User: The target is a GyrI-like domain-containing protein from Bacillales.

Target sequence: MNYKIEEKQAFEMFGVSTLVNADDENPFIEIPAFWTRCISDGTVNRIRTVAGLGDTSQIHGVLYNKKQENLSYMIGYFLPQSGLPDGFEKLQIPPQTYAIFSTGLYADGQSNIQDFWKRIWGEWFPSSNYESANGPELEMTYDRGNNMYEMEIWIPVVKKFGS

Starting minibinder: MKILEEKEFTHDDGSAIKVYILSEENNDGIEVIIVIISAIKDGKVIEIYSAALKKDEDGKVVLEWAGFSLSEDFPNYDEIMDVLNDRIEKLNQ

Predicted structure:
Amino acid sequence: MNYKIEEKQAFEMFGVSTLVNADDENPFIEIPAFWTRCISDGTVNRIRTVAGLGDTSQIHGVLYNKKQENLSYMIGYFLPQSGLPDGFEKLQIPPQTYAIFSTGLYADGQSNIQDFWKRIWGEWFPSSNYESANGPELEMTYDRGNNMYEMEIWIPVVKKFGS
Amino acid sequence: MKILEEKEFTHDDGSAIKVYILSEENNDGIEVIIVIISAIKDGKVIEIYSAALKKDEDGKVVLEWAGFSLSEDFPNYDEIMDVLNDRIEKLNQ
Repeated sequence: MNYKIEEKQAFEMFGVSTLVNADDENPFIEIPAFWTRCISDGTVNRIRTVAGLGDTSQIHGVLYNKKQENLSYMIGYFLPQSGLPDGFEKLQIPPQTYAIFSTGLYADGQSNIQDFWKRIWGEWFPSSNYESANGPELEMTYDRGNNMYEMEIWIPVVKKFGS
Repeated sequence: MKILEEKEFTHDDGSAIKVYILSEENNDGIEVIIVIISAIKDGKVIEIYSAALKKDEDGKVVLEWAGFSLSEDFPNYDEIMDVLNDRIEKLNQ
């Protein structure tokens, strides 16, 4: 699994959020449903417009306020220099050291982000010198041209004791 | 969010396909019907596909994939499409 460790300064995002039931497999139903609603009702396009992005530009997801029973999920983008657009929420992302996992390049129709998340938690973390710092986590999507895409998952981490 | 329908297609090798049909209200209070399709292997979700049921320019309910669409080679494609088409037909009546 391709990964790197990077310190990042604080930054701000804006978007729309929903509360997600964190029990069992519920996030794998509720988060895709939230994306689908926001695509269908024009919310994703509105985010692109107020962020100054093109019609097919990729925007990001953020998992935050994680608790045992639920989490918050934002569909959004980096806060514009002009400030918070009307009708949207703002989210402060603290300075964090991230483990950043890349899918590598993939063609449209060939990504499985849910399996990728499960491999990170089930395979990478147990064998690593790191543990979760329990801060906001990001799903970053990049258009790499020629109908190729790349996703990154950003997870805040600390080194395990005795590492 | 309200689960309207839930179907599962199990296979002898322990894999399965699960189909959810969900109802949500958008920001205008209008119902949106959402389809979630999960491929399951060894008890784990390994693929997810999603779509909305949406009216086209002619006012007919059609399926709009939120990203990747199913290919005809996808497991249980015919059974999945039968479930979805039955729902679409009801919504067009």

Model: All structures and binding effects here are computational predictions, not measurements.

User: What affinity change is expected from the binder mutation Leu22→Tyr?

Model: A large decrease. Leu22, on strand 2, only grazes target Ile29 and Ala33, and the mutant cannot be placed reliably. The ring may be too bulky here.

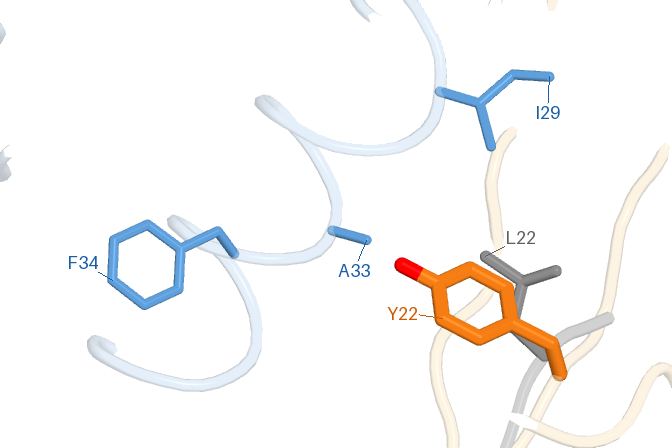
Leu22→Tyr overlaid on the parent pose near target Ile29 and Ala33, with the old side chain gray, the new orange and target residues blue. Here and below, any dashes link polar atoms that lie close in one sampled model; the discussion ignores those that don't recur across predictions.

User: Could Ile34→Glu with Ile46→Tyr give a tighter hold?

Model: No, a far looser one is predicted, with no dependable pose. Ile34 rests against target Ala33, Thr36 and Arg37, while Ile46's backbone hydrogen-bonds to target Asn112. Burying a charge at 34 could be costly, but neither mutation is isolated.

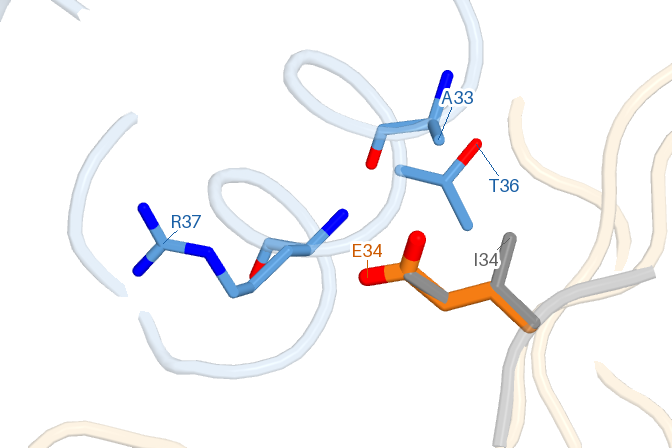
Ile34→Glu overlaid on the parent pose beside target Ala33, Thr36 and Arg37.

User: Could Lys44→Glu boost binding?

Model: Yes, predicted binding improves. Lys44, on strand 4, brushes target Lys118; glutamate turns that meeting of like charges into a salt bridge. This mutant becomes the parent sequence.

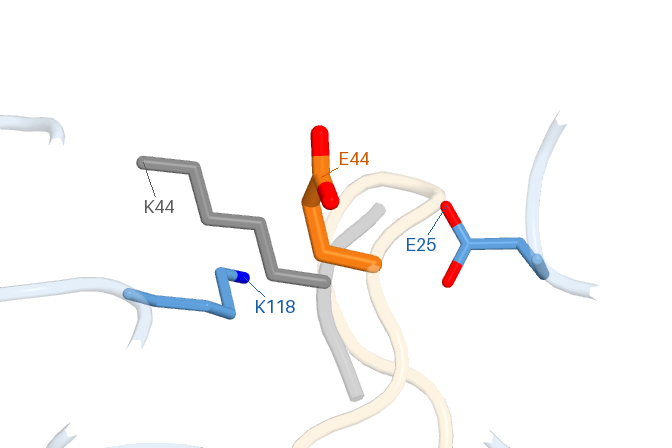
Lys44→Glu with target Glu25 and Lys118.

User: True or false: Ile34→Lys with Ile48→Tyr weakens binding.

Model: True, as modelled. The binder adopts a different pose, where Lys34 has no steady partner and position 48 trades target Phe28, Pro32 and Gln114 for packing and a backbone hydrogen bond with target Tyr3. The isoleucines stay.

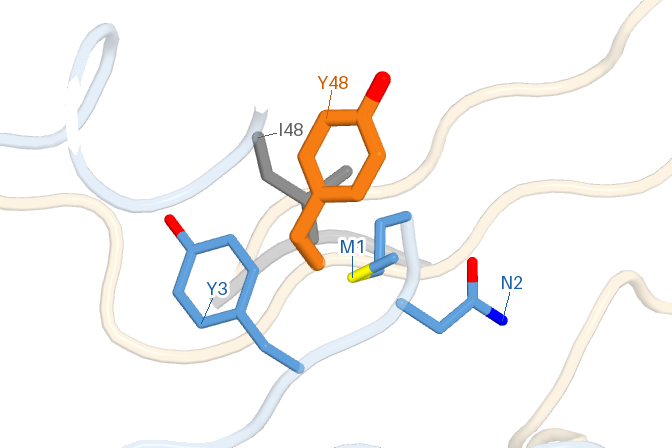
Ile48→Tyr near target Met1, Asn2 and Tyr3, with the old binder overlaid on the new pose.

User: How is Lys54→Phe expected to change affinity?

Model: Predicted affinity falls. This loop lysine hydrogen-bonds to the backbone of target Ser40. Phenylalanine's ring cannot donate that bond and hardly reaches the serine.

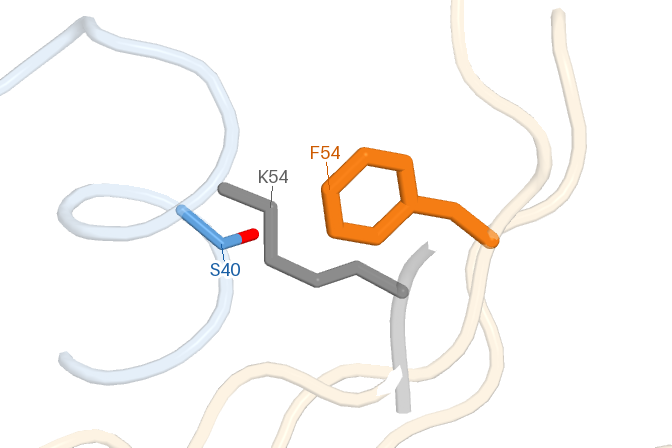
Lys54→Phe beside target Ser40.

User: Could Ala52→Gly with Ala66→Gly tighten the hold?

Model: No, the computed hold is much looser, and the pose uncertain. Ala52 skims target Thr36 and Ser40, and Ala66 leans on that threonine. Glycines remove methyl groups and add flexibility, either of which might hurt.

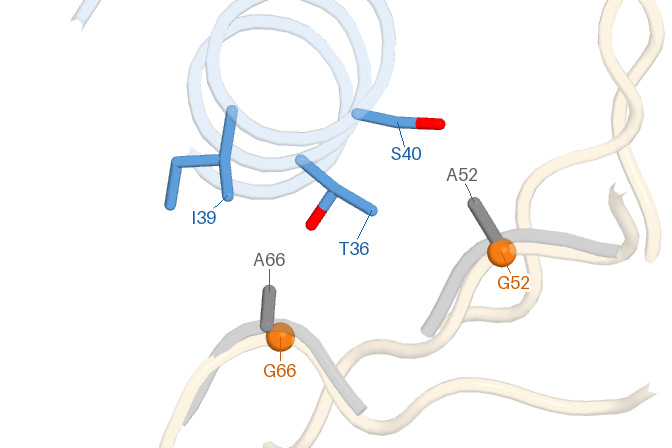
Ala52→Gly and Ala66→Gly overlaid on the parent pose near target Thr36, Ile39 and Ser40.

User: Could Ile36→Leu strengthen binding?

Model: No, it is predicted to reduce it. On strand 3, leucine keeps target Pro32 and Ala33 and adds Ile29, but binder Ile48 loses its contact with that proline. Side-chain shape seems to matter beyond hydrophobicity.

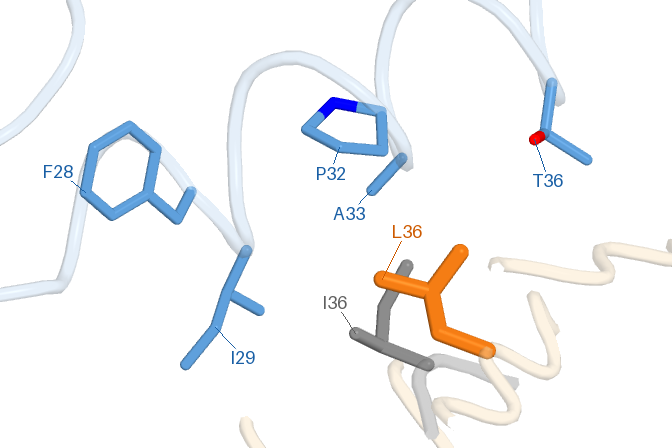
Ile36→Leu with target Ile29, Pro32 and Ala33.

User: True or false: Ile36→Asn with Phe68→Ile makes a weaker binder.

Model: True, far weaker by prediction, with no trustworthy pose. In the parent sequence, Ile36 covers target Pro32 and Ala33, and Phe68 lies against target Asp108 and Gly109. A polar amide probably suits the first patch poorly, though either mutation could contribute.

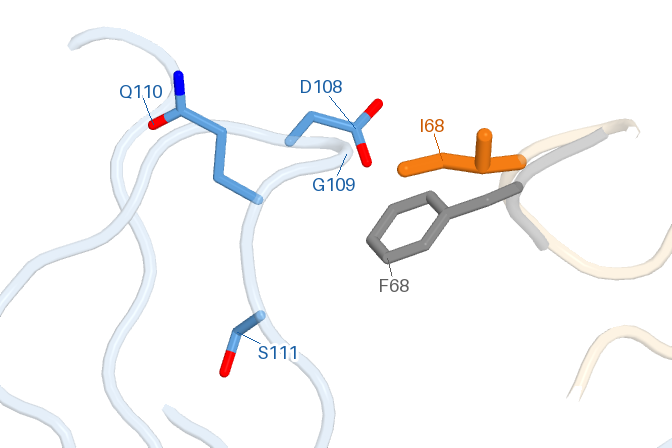
Phe68→Ile overlaid on the parent pose near target Asp108 and Gly109.

User: What is the expected affinity change for Ala52→Gln with Ala66→Leu?

Model: A steep decrease, and the mutant finds no convincing placement. Both alanines face target Thr36, where larger side chains may crowd the helix.

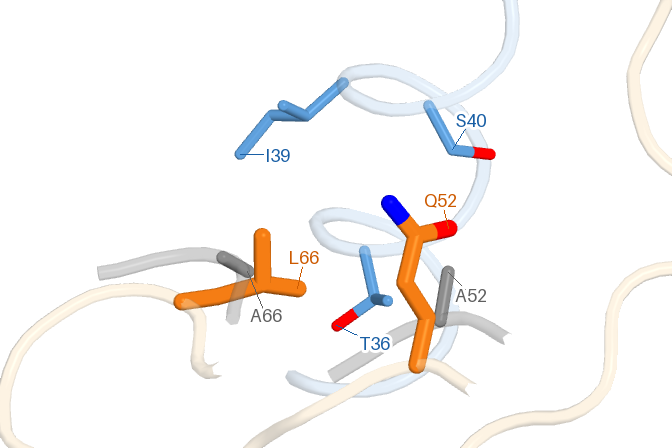
Ala52→Gln and Ala66→Leu with target Thr36, Ile39 and Ser40.

User: Could Val32→Tyr give a firmer grip?

Model: Yes, a much firmer one is predicted. Valine, on strand 3, scarcely reaches target Arg37 and Ser40. Tyrosine packs against both and Asp41, apparently filling unused space, and binder Met1 gains contact with target Ala33. This becomes the parent sequence.

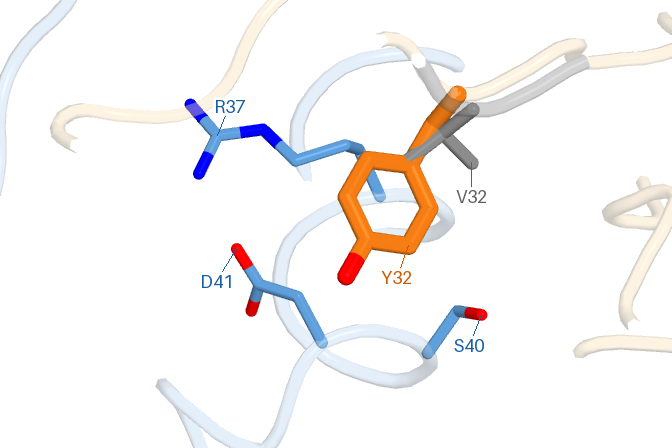
Val32→Tyr with target Arg37, Ser40 and Asp41.

User: Could Glu64→Ser boost binding?

Model: No, modelled binding declines. The loop glutamate hydrogen-bonds to target Ser40, while serine, presumably too short, makes no lasting contact. Binder Lys54 also loses its bond to that residue's backbone.

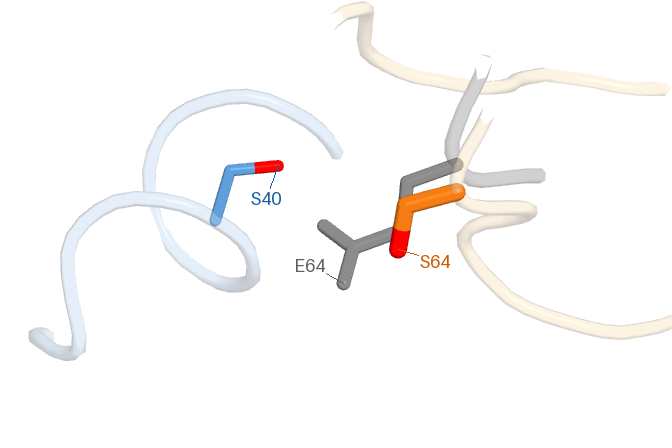
Glu64→Ser beside target Ser40.

User: True or false: Val45→Ile with Phe68→Gln weakens binding.

Model: False, predicted binding strengthens, and both join the parent sequence. Val45 only grazes the target, whereas Ile45 packs against target Glu25 and makes a backbone hydrogen bond to Lys118. Binder Ile36 also gains target Ile29. Gln68 gives up the ring's packing, merely brushing target Gly109. The contacts point toward position 45, but the credit cannot be separated.

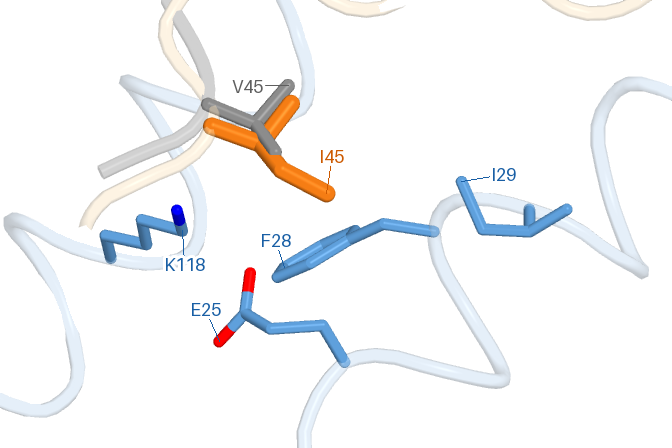
Val45→Ile with target Glu25, Phe28, Ile29 and Lys118.

User: What should Ala52→Tyr do to affinity?

Model: A decrease is expected. The ring presses against target Thr36 and Ser40, and binder Ile45 and Gln68 gain contacts. However, binder Ser50 and Lys54 lose their hydrogen bonds to those two target residues, and Ile36 leaves target Ile29. The bulk may displace its neighbors.

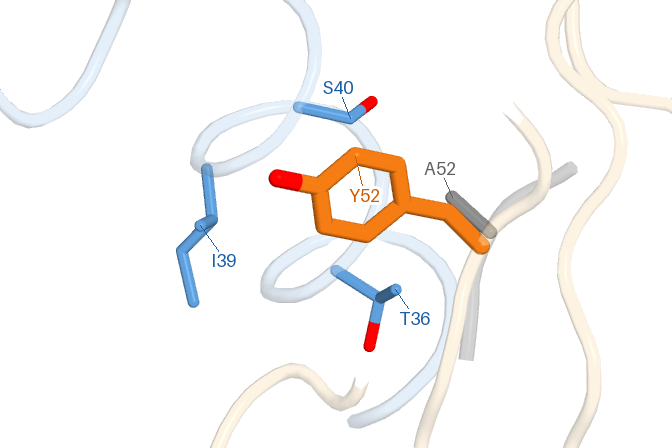
Ala52→Tyr with target Thr36, Ile39 and Ser40.

User: Could Glu25→Ser with Lys54→Met tighten the binder's hold?

Model: No, the predicted hold loosens. Binder position 25 skims target Arg37 either way. Met54 rests on target Ser40 without lysine's hydrogen bond, a plausible cost that echoes the phenylalanine mutant.

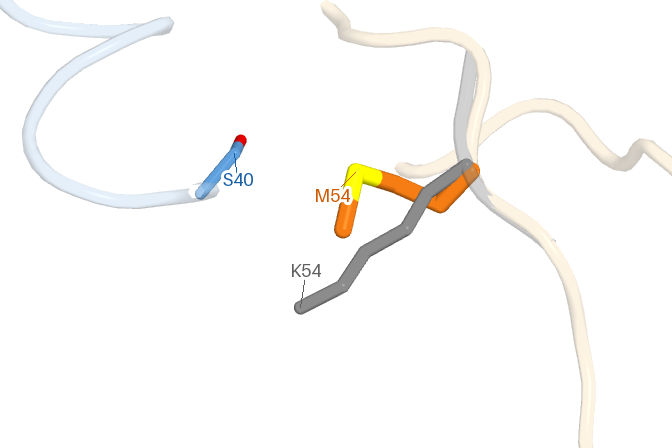
Lys54→Met beside target Ser40.

User: Could Ser38→Leu with Trp65→Leu enhance binding?

Model: Yes, computed binding improves, and both enter the parent sequence. On strand 3, Leu38 gives target Ile29 a hydrophobic partner where serine hardly touched it. Position 65 has no steady target contact before or after, though an indirect effect is possible. Binder Ser50 gains a hydrogen bond to target Pro32's backbone, while binder Ile46 and Lys54 lose their hydrogen bonds and Ala66 its packing.

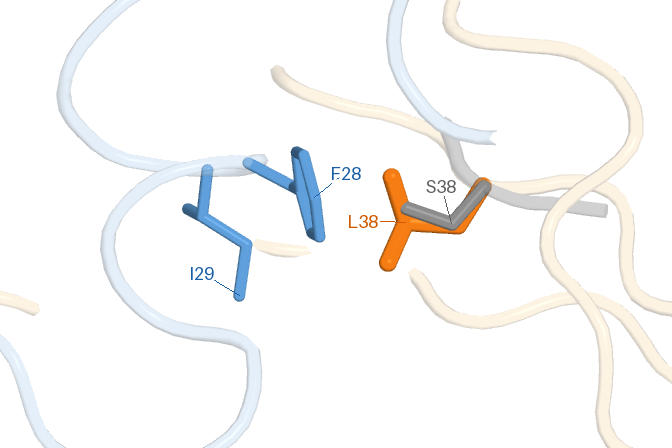
Ser38→Leu with target Phe28 and Ile29.

User: True or false: Glu24→Pro makes a weaker binder.

Model: True, much weaker in the prediction. Proline still touches target Arg37 but forfeits the salt bridge, and it may distort strand 2. Nearby, binder Asn26 loses its packing against that arginine and its hydrogen bond to target Asp41.

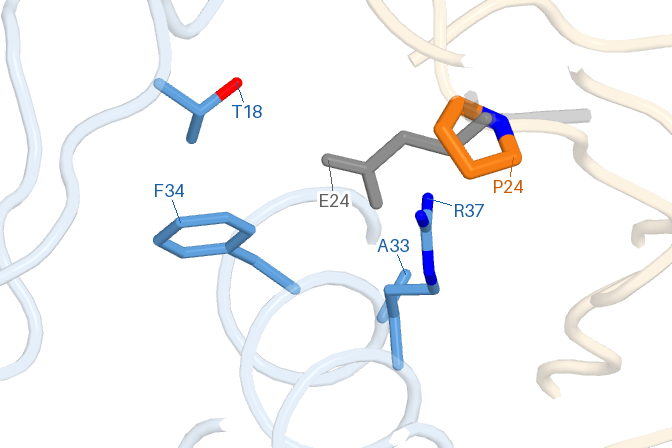
Glu24→Pro with target Ala33, Phe34 and Arg37.

User: What affinity change is expected for Glu24→Asp with Asn26→Tyr?

Model: A large decrease. Asp24 preserves the salt bridge, but Tyr26 only brushes target Arg37, Asp41, Thr43 and Arg46, losing asparagine's packing and hydrogen bond. Binder Ser50 loses its bond to target Pro32, although Lys54 regains its own to target Ser40. Losing Asn26 may be the cost, but the shorter acid could matter too.

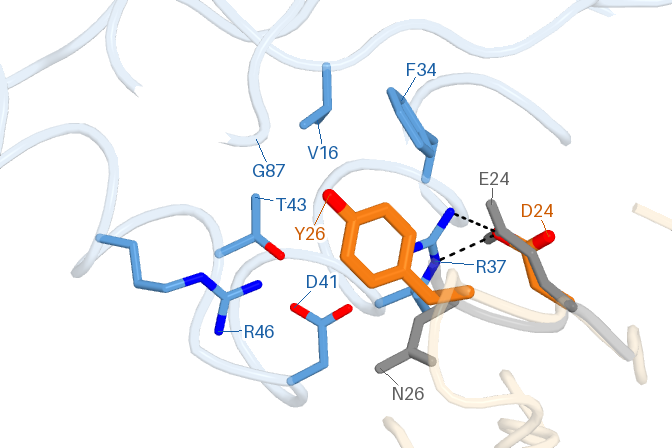
Glu24→Asp and Asn26→Tyr with target Arg37, Asp41, Thr43 and Arg46.

User: Which design is best overall?

Model: The one combining Val32→Tyr, Ser38→Leu, Lys44→Glu, Val45→Ile, Trp65→Leu and Phe68→Gln. It is predicted to bind far better than the start, with a confidently modelled interface.

Its sequence: MKILEEKEFTHDDGSAIKVYILSEENNDGIEYIIVIILAIKDGEIIEIYSAALKKDEDGKVVLELAGQSLSEDFPNYDEIMDVLNDRIEKLNQ

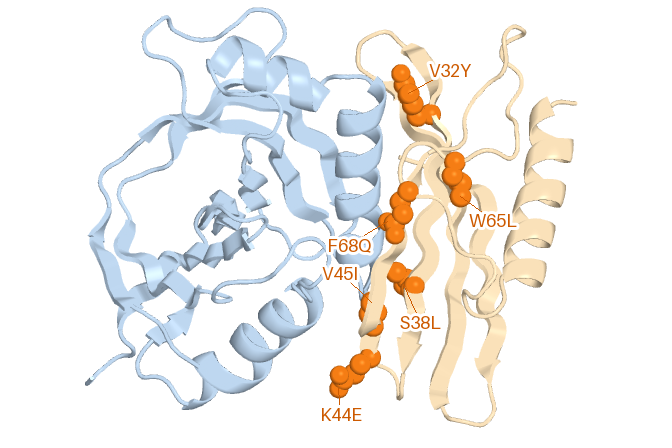
The final complex, with the target pale blue, the binder pale orange and side chains that differ from the start as orange spheres.

User: What does this target want from a binder?

Model: The predictions favor a sheet that covers the target's helical surface from Glu25 to Asp41. Its nonpolar stretch, Phe28, Ile29, Pro32 and Ala33, suits aliphatic binder residues: isoleucine at 34, 36, 45 and 48, and leucine at 22 and 38. Around target Arg37 and Asp41, they favor an aromatic ring at binder position 32, a salt-bridging glutamate at 24 and a hydrogen-bonding asparagine at 26. Near target Thr36, small residues fit best: serine at 50 and alanine at 52 and 66.

At the edges, binder Lys54 and Glu64 outperform their replacements, and glutamate beats lysine at 44. Their polar contacts do not persist in the final model, however, where Glu44 sits near the like-charged target Asp115.

The predictions argue against tyrosine at 22 or 52, proline at 24 and even leucine at 36. On the less direct evidence of paired mutations, they also disfavor charge at 34, a polar residue at 36, tyrosine at 26, and shrinking or enlarging both alanines.